Scientist: The target is a pyruvate/ketoisovalerate oxidoreductase catalytic domain-containing protein from the PVC group.

Target sequence: MKTQMVNVKIAGLGGMGVLTATRILAEVFFRRGLDVKKAEVHGMSQRGGSVCSDVRAGEKVFSPMIPAGGTDFLVLFQDDQLPLYEADCSPRTVILRASTLDQSALANKRALNSAMIGMLSREFADVPAEDWRAVIRDTFPAKLLDANLSAFELGRSHAR

Starting minibinder sequence: MEPKRVILEFPGPDIAYTFILPLTSIEELEEEARELRKFMEAKGFSEEEIERVIRREEEEFRSR

Folding the sequences together gives this model.
């Protein structure tokens, strides 16, 4: 069966843009014609506490939560959060870490989320880069577009 | 027929659950709703809350 479900967990701390990254990813997958479900932590994220979200996409997705060991990609904004999600990962999970980026190259620190989306976008070769850029343009107000689009390119050009 | 975008949102106290479905017919929405009901009931949402969300999206789907 070629129609594989993809499971992405996005994790970090409140204020790092985890939930915005989640919305961008879900929208990209939906525009591809996929069934998409998400489970997003809210209510506590704005105080610097742990934040995570699950995005699941495929031809048919039955549940918005990733089962134990089921994470395909873990997008990790803050390294010290990794232990919270070990049970959701397997040896095959690809972990993409903000700590591997030259974050000083970001025009705006709040564009880290777009950089992490850029890094993740390389894992989906059949999704053209313009599809990601289009969603970013639809997500951010005009004054933030340059920073977020350049952050996307920084992340997409990053060797994993 | 081009699928319509159907979004069902369930904001819980700590976790918000979102179902973003590319549906071509009301029958597909009803099929999705069977599994969604089981999941949302297990998360503590009342039958009334769940059916209100589903019915609203059914009405929107039928209108366009």
């Amino acid at each position: 069966m070629k129609t594989q479900m993809v499971n992405v967990k996005i994790a970090g701390l409140g204020g790092m843009g985890v939930l915005t990254a989640t919305r961008i990813l879900a929208e990209v997958f939906f525009r591809r014609g996929l069934d998409v479900k998400k489970a997003e932590v809210h209510g506590m994220s704005q105080r610097g506490g742990s934040v995570c979200s699950d995005v699941r996409a495929g031809e048919k997705v039955f549940s918005p939560m990733i089962p134990a060991g089921g994470t395909d990609f873990l997008v990790l904004f803050q390294d010290d959060q990794l232990p919270l999600y070990e049970a959701d990962c397997s040896p095959r999970t690809v972990i993409l870490r903000a700590s591997t980026l030259d974050q000083s190259a970001l025009a705006n620190k709040r564009a880290l989320n777009s950089a992490m989306i850029g890094m993740l976008s390389r894992e989906f070769a059949d999704v053209p880069a313009e599809d990601w850029r289009a969603v970013i343009r639809d997500t951010f107000p005009a004054k933030l577009l340059d920073a977020n689009l350049s952050a996307f390119e920084l992340g997409r050009s990053h060797a994993r | 027929m081009e699928p319509k975008r159907v979004i069902l949102e369930f904001p819980g106290p700590d976790i918000a659950y979102t179902f973003i479905l590319p549906l071509t017919s009301i029958e597909e929405l009803e099929e999705e709703a069977r599994e969604l009901r089981k999941f949302m009931e297990a998360k503590g949402f009342s039958e009334e809350e769940i059916e209100r969300v589903i019915r609203r999206e059914e009405e929107e789907f039928r209108s366009r």

All structures and binding outcomes here are computed rather than measured.

Does Ile20→Val in the binder damage binding to the target?

Colleague: It does; predicted binding suffers badly. Ile20, on the binder's second strand, rests against the target's Phe30 and Val36 and forms a backbone hydrogen bond with Val36. With valine, no reliable binding pose emerges. Valine is one carbon shorter, so it may reach too little of this hydrophobic patch.

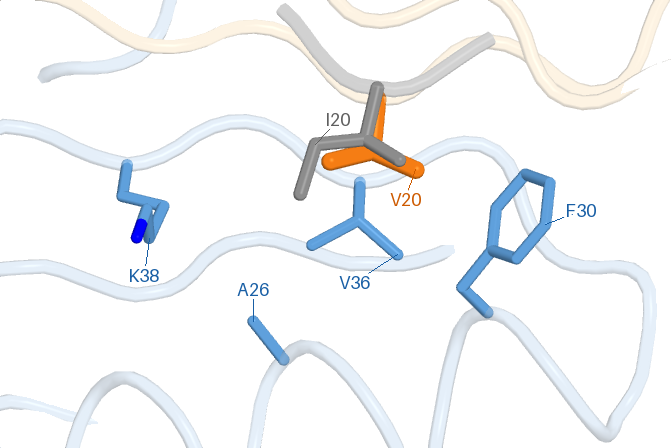
Ile20→Val overlaid on the parent's pose near Ala26, Phe30, Val36 and Lys38, with the old side chain gray, the new one orange and target residues blue. These views use one predicted model apiece and draw its polar contacts as dashes; a bond that most other predictions lack is treated as absent in the text.

Scientist: Good or bad for binding: Phe19→Leu, one place earlier on that strand?

Colleague: Bad, by the prediction. Phe19 lies against the target's Lys37 and Pro64, and the leucine design has no dependable pose. A flat aromatic ring suits both a proline ring and the carbon stretch of a lysine, and a smaller, branched side chain probably covers them less well.

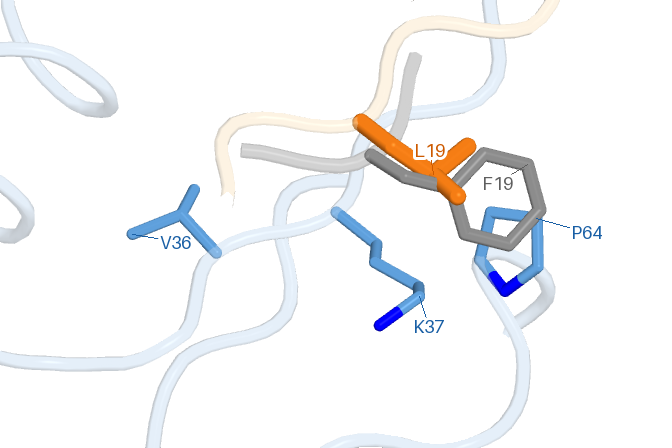
Phe19→Leu beside the target's Val36, Lys37 and Pro64.

Scientist: What does Phe19→Met do to the binder's affinity?

Colleague: It lowers predicted affinity sharply, and again the binder's placement is uncertain. Methionine is hydrophobic but slim and flexible. The target's Lys37 and Pro64 seem to need more than hydrophobicity, perhaps the shape and rigidity of the phenyl ring.

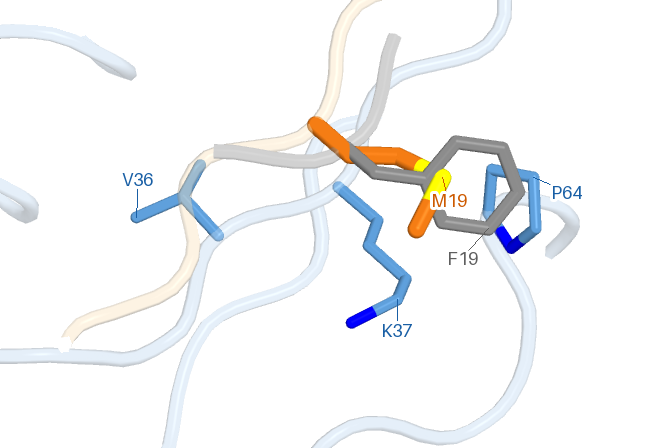
Phe19→Met overlaid on the parent's pose near the target's Val36, Lys37 and Pro64.

Scientist: Would Ala16→Ser tighten or loosen the grip on the target?

Colleague: Tighten it, in the model. Ala16, also on the second strand, makes a backbone hydrogen bond with the target's Glu40 and touches its His42. Serine keeps the backbone bond and adds a hydrogen bond to His42, while the binder's Ile15 gains contact with the target's Val41. A small hydroxyl plausibly suits the polar histidine better than a methyl does. The parent sequence now carries Ser16.

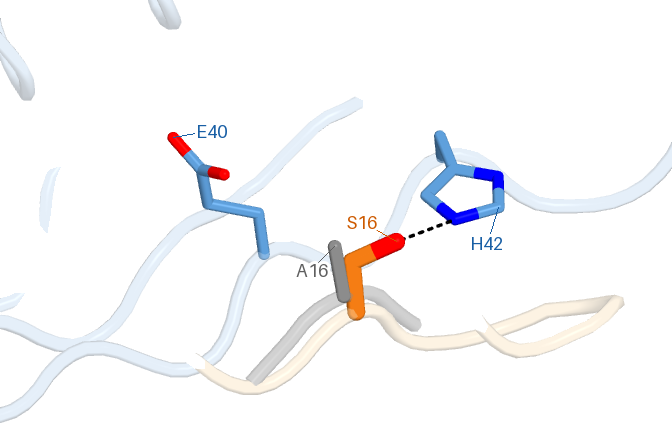
Ala16→Ser with the target's Glu40 and His42.

Scientist: Does Pro22→Leu weaken or strengthen the association?

Colleague: It is predicted to weaken it. Pro22, further along the same strand, nestles against the target's Phe30, Leu34 and Asp35, whereas leucine keeps only Phe30. The binder's Glu31 and Glu35 gain contact with the target's Phe62, but its Tyr17 loses the target's Met65. Proline's compact ring may fit this spot better and help hold the backbone in place.

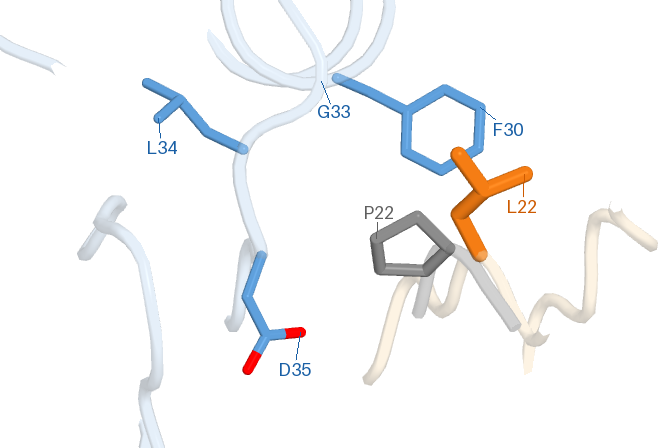
Pro22→Leu among the target's Phe30, Gly33, Leu34 and Asp35.

Scientist: If Gly12→Ala were made, would binding suffer?

Colleague: Yes, computed binding would suffer greatly. Gly12 sits in the loop before the second strand, where its backbone hydrogen-bonds to the target's His42. The alanine design yields no convincing complex. Glycine allows backbone angles that other residues resist, so even a methyl could distort the loop.

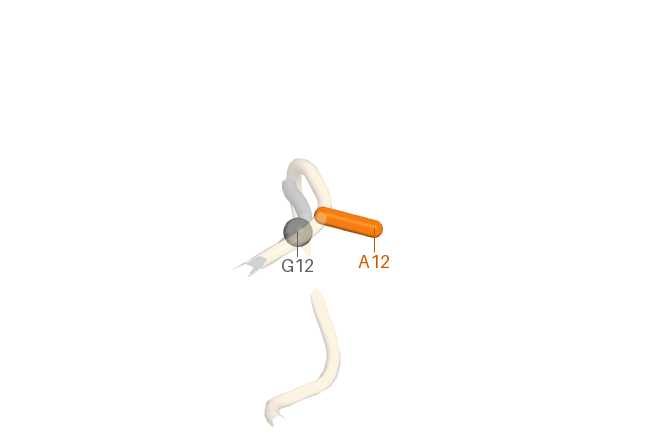
Gly12→Ala in the binder, with no target residue close enough to be drawn.

Scientist: Does Asp14→Asn, in the same loop, damage binding?

Colleague: It doesn't; predicted binding is stable. Both residues make backbone-to-backbone hydrogen bonds with the target's His42 and Gly43, which presumably explains why removing the side chain's charge matters little. The parent sequence keeps Asp14.

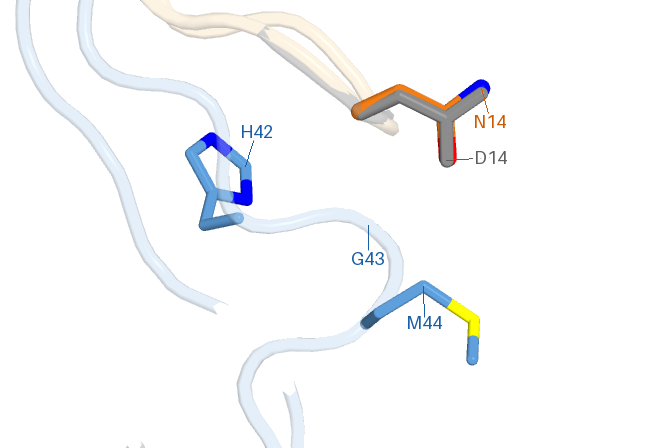
Asp14→Asn near the target's His42, Gly43 and Met44.

Scientist: Is Phe19→Trp good or bad for binding?

Colleague: Bad, according to the model. Tryptophan still contacts the target's Lys37 and Pro64, but the binder's Tyr17 loses the target's Met65. The larger ring may nudge its surroundings. With leucine and methionine also falling short, the site appears to favor an aromatic ring of phenylalanine's size.

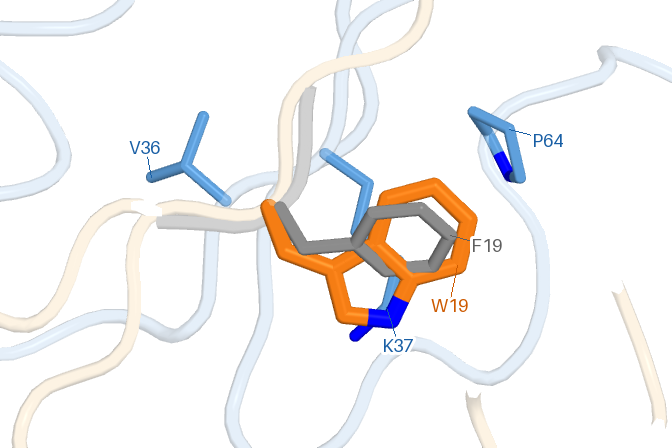
Phe19→Trp against the target's Val36, Lys37 and Pro64.

Scientist: What does Arg5→Met do to affinity?

Colleague: Expected affinity falls steeply. Arg5, on the binder's first strand, forms a salt bridge with Glu27 and leans on Phe30, both in a target helix. With methionine, the binder finds no trustworthy pose. Methionine could offer a hydrophobic surface but cannot pair with glutamate, so the positive charge is probably important.

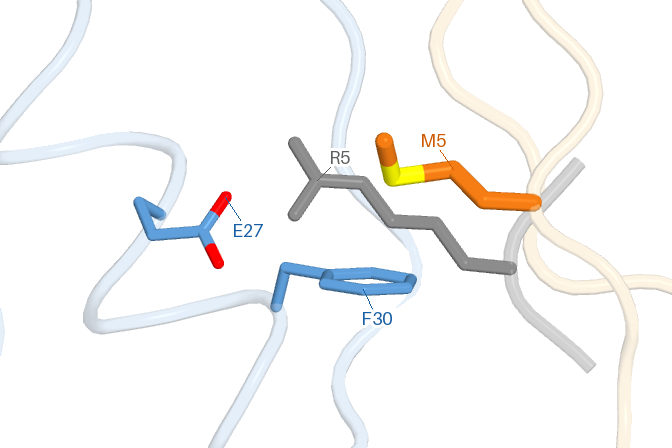
Arg5→Met facing the target's Glu27 and Phe30.

Scientist: Would Ile20→Tyr tighten or loosen the grip?

Colleague: Tighten it, as modelled. Tyrosine preserves isoleucine's contacts with the target's Phe30 and Val36, backbone bond included, and extends to its Ala26. The binder's Ile7 also meets the target's Phe30, although Tyr17 loses the target's Met65. Taken with the valine result, this suggests the patch rewards a side chain that fills more of it. Tyr20 joins Ser16 in the parent sequence.

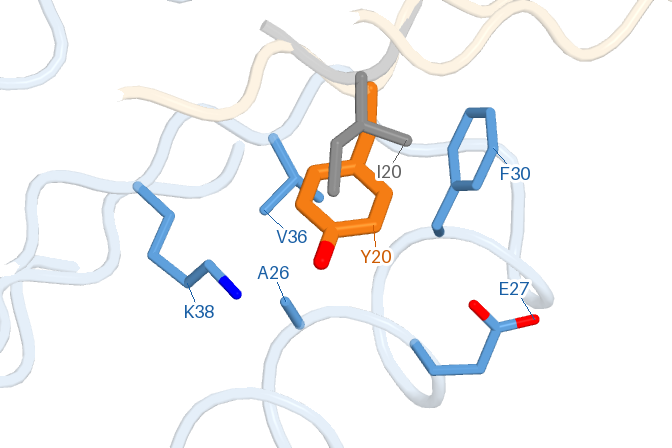
Ile20→Tyr among the target's Ala26, Glu27, Phe30, Val36 and Lys38.

Scientist: Does Leu21→Gly, next door, weaken or strengthen the association?

Colleague: It weakens it greatly in the prediction, leaving no well-defined pose. Leu21 only grazes the target's Phe30, Asp35 and Lys37, so direct contacts don't explain the loss. Glycine forms strands poorly and may loosen the segment that carries the binder's Phe19, Tyr20 and Pro22.

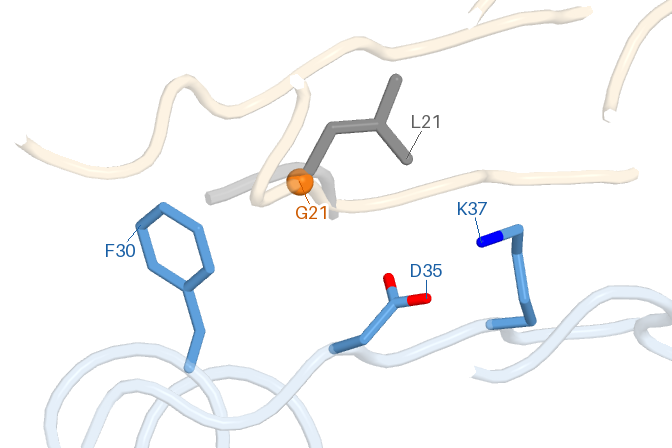
Leu21→Gly near the target's Phe30, Asp35 and Lys37.

Scientist: Would binding suffer with Ile15→Ala?

Colleague: No, predicted binding would actually improve. Ile15, early in the second strand, touches the target's Ala39 and Val41 and has a backbone hydrogen bond to its His42. Alanine merely brushes the target's Glu40, Val41 and His42, so local contacts don't account for the gain.

In the binder's first helix, however, Glu28 and Glu31 replace Glu32 as salt-bridge partners of the target's Lys60, and Glu31 also meets the target's Phe62. Less bulk may let the binder settle differently. Ala15 goes into the parent sequence.

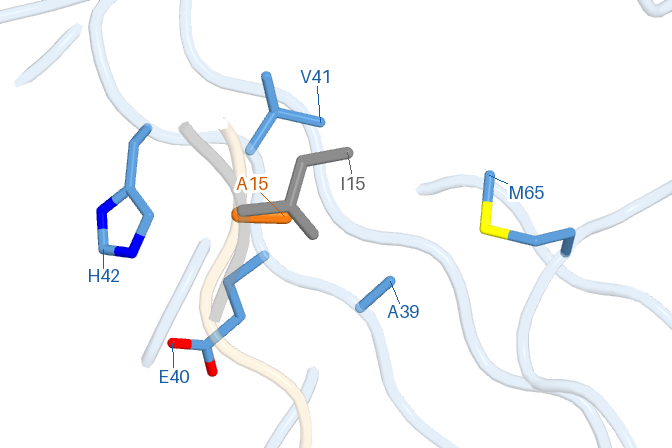
Ile15→Ala near the target's Ala39, Glu40, Val41, His42 and Met65.

Scientist: Does Glu28→Lys damage binding?

Colleague: It does; modelled binding suffers. The binder's salt bridge with the target's Lys60 gives way to two neighboring positive charges, which likely repel. The binder's Glu32 turns from the target's Lys37 to Lys60, while its Glu31 loses the target's Phe62 and its Pro22 loses the target's Leu34.

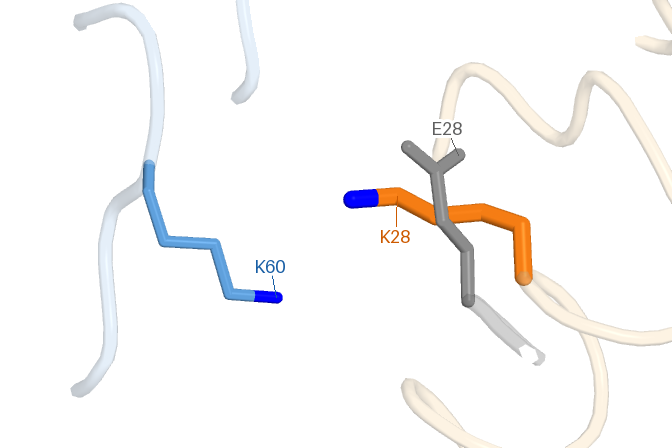
Glu28→Lys opposite the target's Lys60.

Scientist: Good or bad for binding: Lys43→Arg, further along that helix?

Colleague: Neither, as far as the prediction goes. Lys43 rests on the target's Met65, while arginine makes no consistent contact with the target. The binder's Tyr20 also loses a hydrogen bond it makes in the parent to the target's Lys38. Neither interaction seems decisive by this comparison, and Lys43 stays.

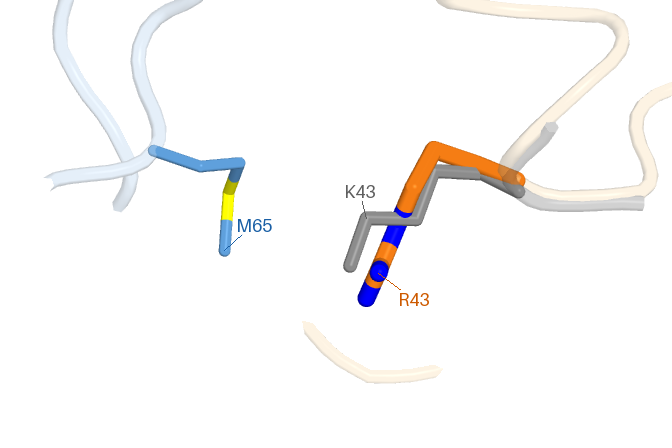
Lys43→Arg beside the target's Met65.

Scientist: What does Tyr17→Phe do to affinity?

Colleague: It lowers the computed affinity. Either ring on this second-strand position lies against the target's Ala39 and Pro64, so local contacts don't reveal why the hydroxyl matters. Further off, the binder's Glu28 and Glu31 surrender the target's Lys60 to Glu32, Glu31 loses the target's Phe62, and Arg5 approaches the target's like-charged Arg31. The binder's Asp14 gains a backbone bond to the target's Gly43, but overall the binder may be seated less favorably.

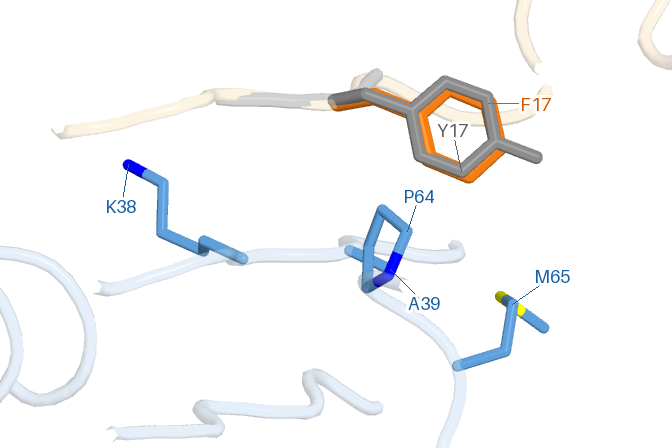
Tyr17→Phe with the target's Lys38, Ala39, Pro64 and Met65.

Scientist: Would Glu35→Leu tighten or loosen the grip?

Colleague: Loosen it considerably, the model says. Glu35, in the binder's first helix, lies against the target's Phe62. Leucine might seem a natural partner for that ring, yet it hardly reaches Phe62 or the adjacent Ser63, and the whole binder shifts. Its Ser16 trades a backbone bond with the target's Glu40 for one with His42, and its Arg5 and Ile7 come off the target's Phe30. New contacts with the target's Val41 and Met44 apparently don't compensate. Why the pose moves is unclear.

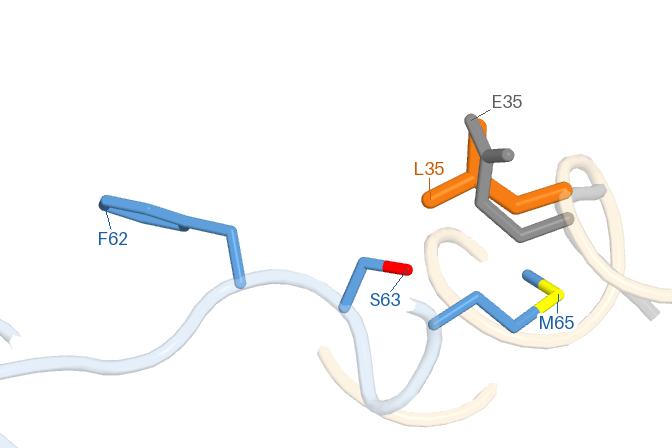
Glu35→Leu near the target's Phe62, Ser63 and Met65, with the old binder overlaid on the new pose.

Scientist: Does Pro22→Glu weaken or strengthen the association?

Colleague: The predicted association is far weaker. Proline's contacts with the target's Phe30, Leu34 and Asp35 give way to glancing ones with Phe30 and Lys37, and the binder's Tyr20 loses its hydrogen bond to the target's Lys38. As with leucine, losing the compact ring probably hurts. A negative charge beside hydrophobic residues and an aspartate may add to the cost.

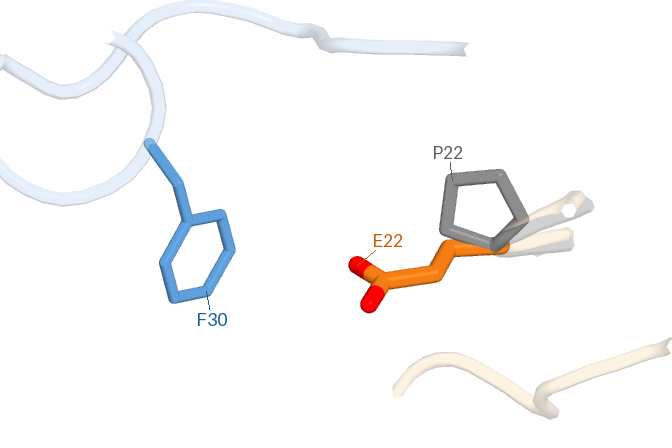
Pro22→Glu near the target's Phe30, with the old binder overlaid on the new pose.

Scientist: Which design comes out best overall?

Colleague: The one carrying Ile15→Ala/Ala16→Ser/Ile20→Tyr. It is predicted to bind far better than the starting design, with a confidently modelled interface.

Final sequence: MEPKRVILEFPGPDASYTFYLPLTSIEELEEEARELRKFMEAKGFSEEEIERVIRREEEEFRSR

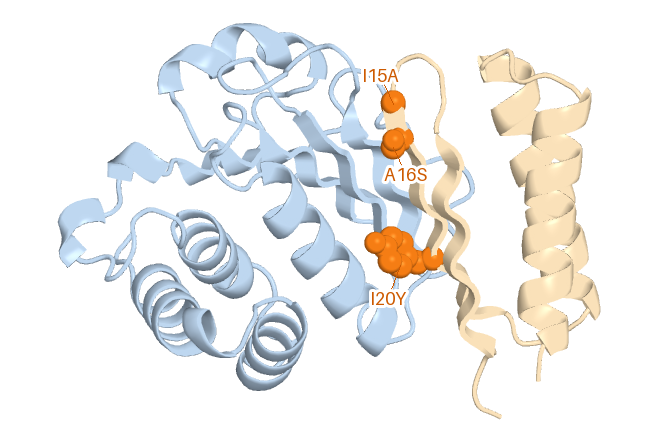
The whole final complex, with the target pale blue, the binder pale orange and the side chains that differ from the start as orange spheres.

Scientist: So what does this target want from a binder?

Colleague: The predictions favor a binder strand that pairs with the target's strand, with binder positions 16, 18 and 20 making backbone bonds to the target's Glu40, Lys38 and Val36. Along that strand, they favor a small residue at 15, serine at 16 to hydrogen-bond with the target's His42, and tyrosine at 17 and phenylalanine at 19 around the target's Pro64.

The target's Phe30 is a hub, met by the binder's large Tyr20, compact Pro22, Ile7 and Arg5, which also pairs with the target's Glu27. On the binder's first helix, the modelled interface has glutamates at 28, 31 and 32 facing the target's Lys60 and Lys37, with Glu35 against the target's Phe62.

The predictions argue against shrinking binder residue 20, removing the charge at 5, placing a positive charge at 28 or putting leucine at 35. They also discourage replacing Tyr17, Phe19 or Pro22, or disturbing Gly12 and Leu21, which may preserve the binder's shape. Conservative swaps at 14 and 43 appear tolerated, but added hydrophobicity or extra contacts alone do not guarantee better predicted binding.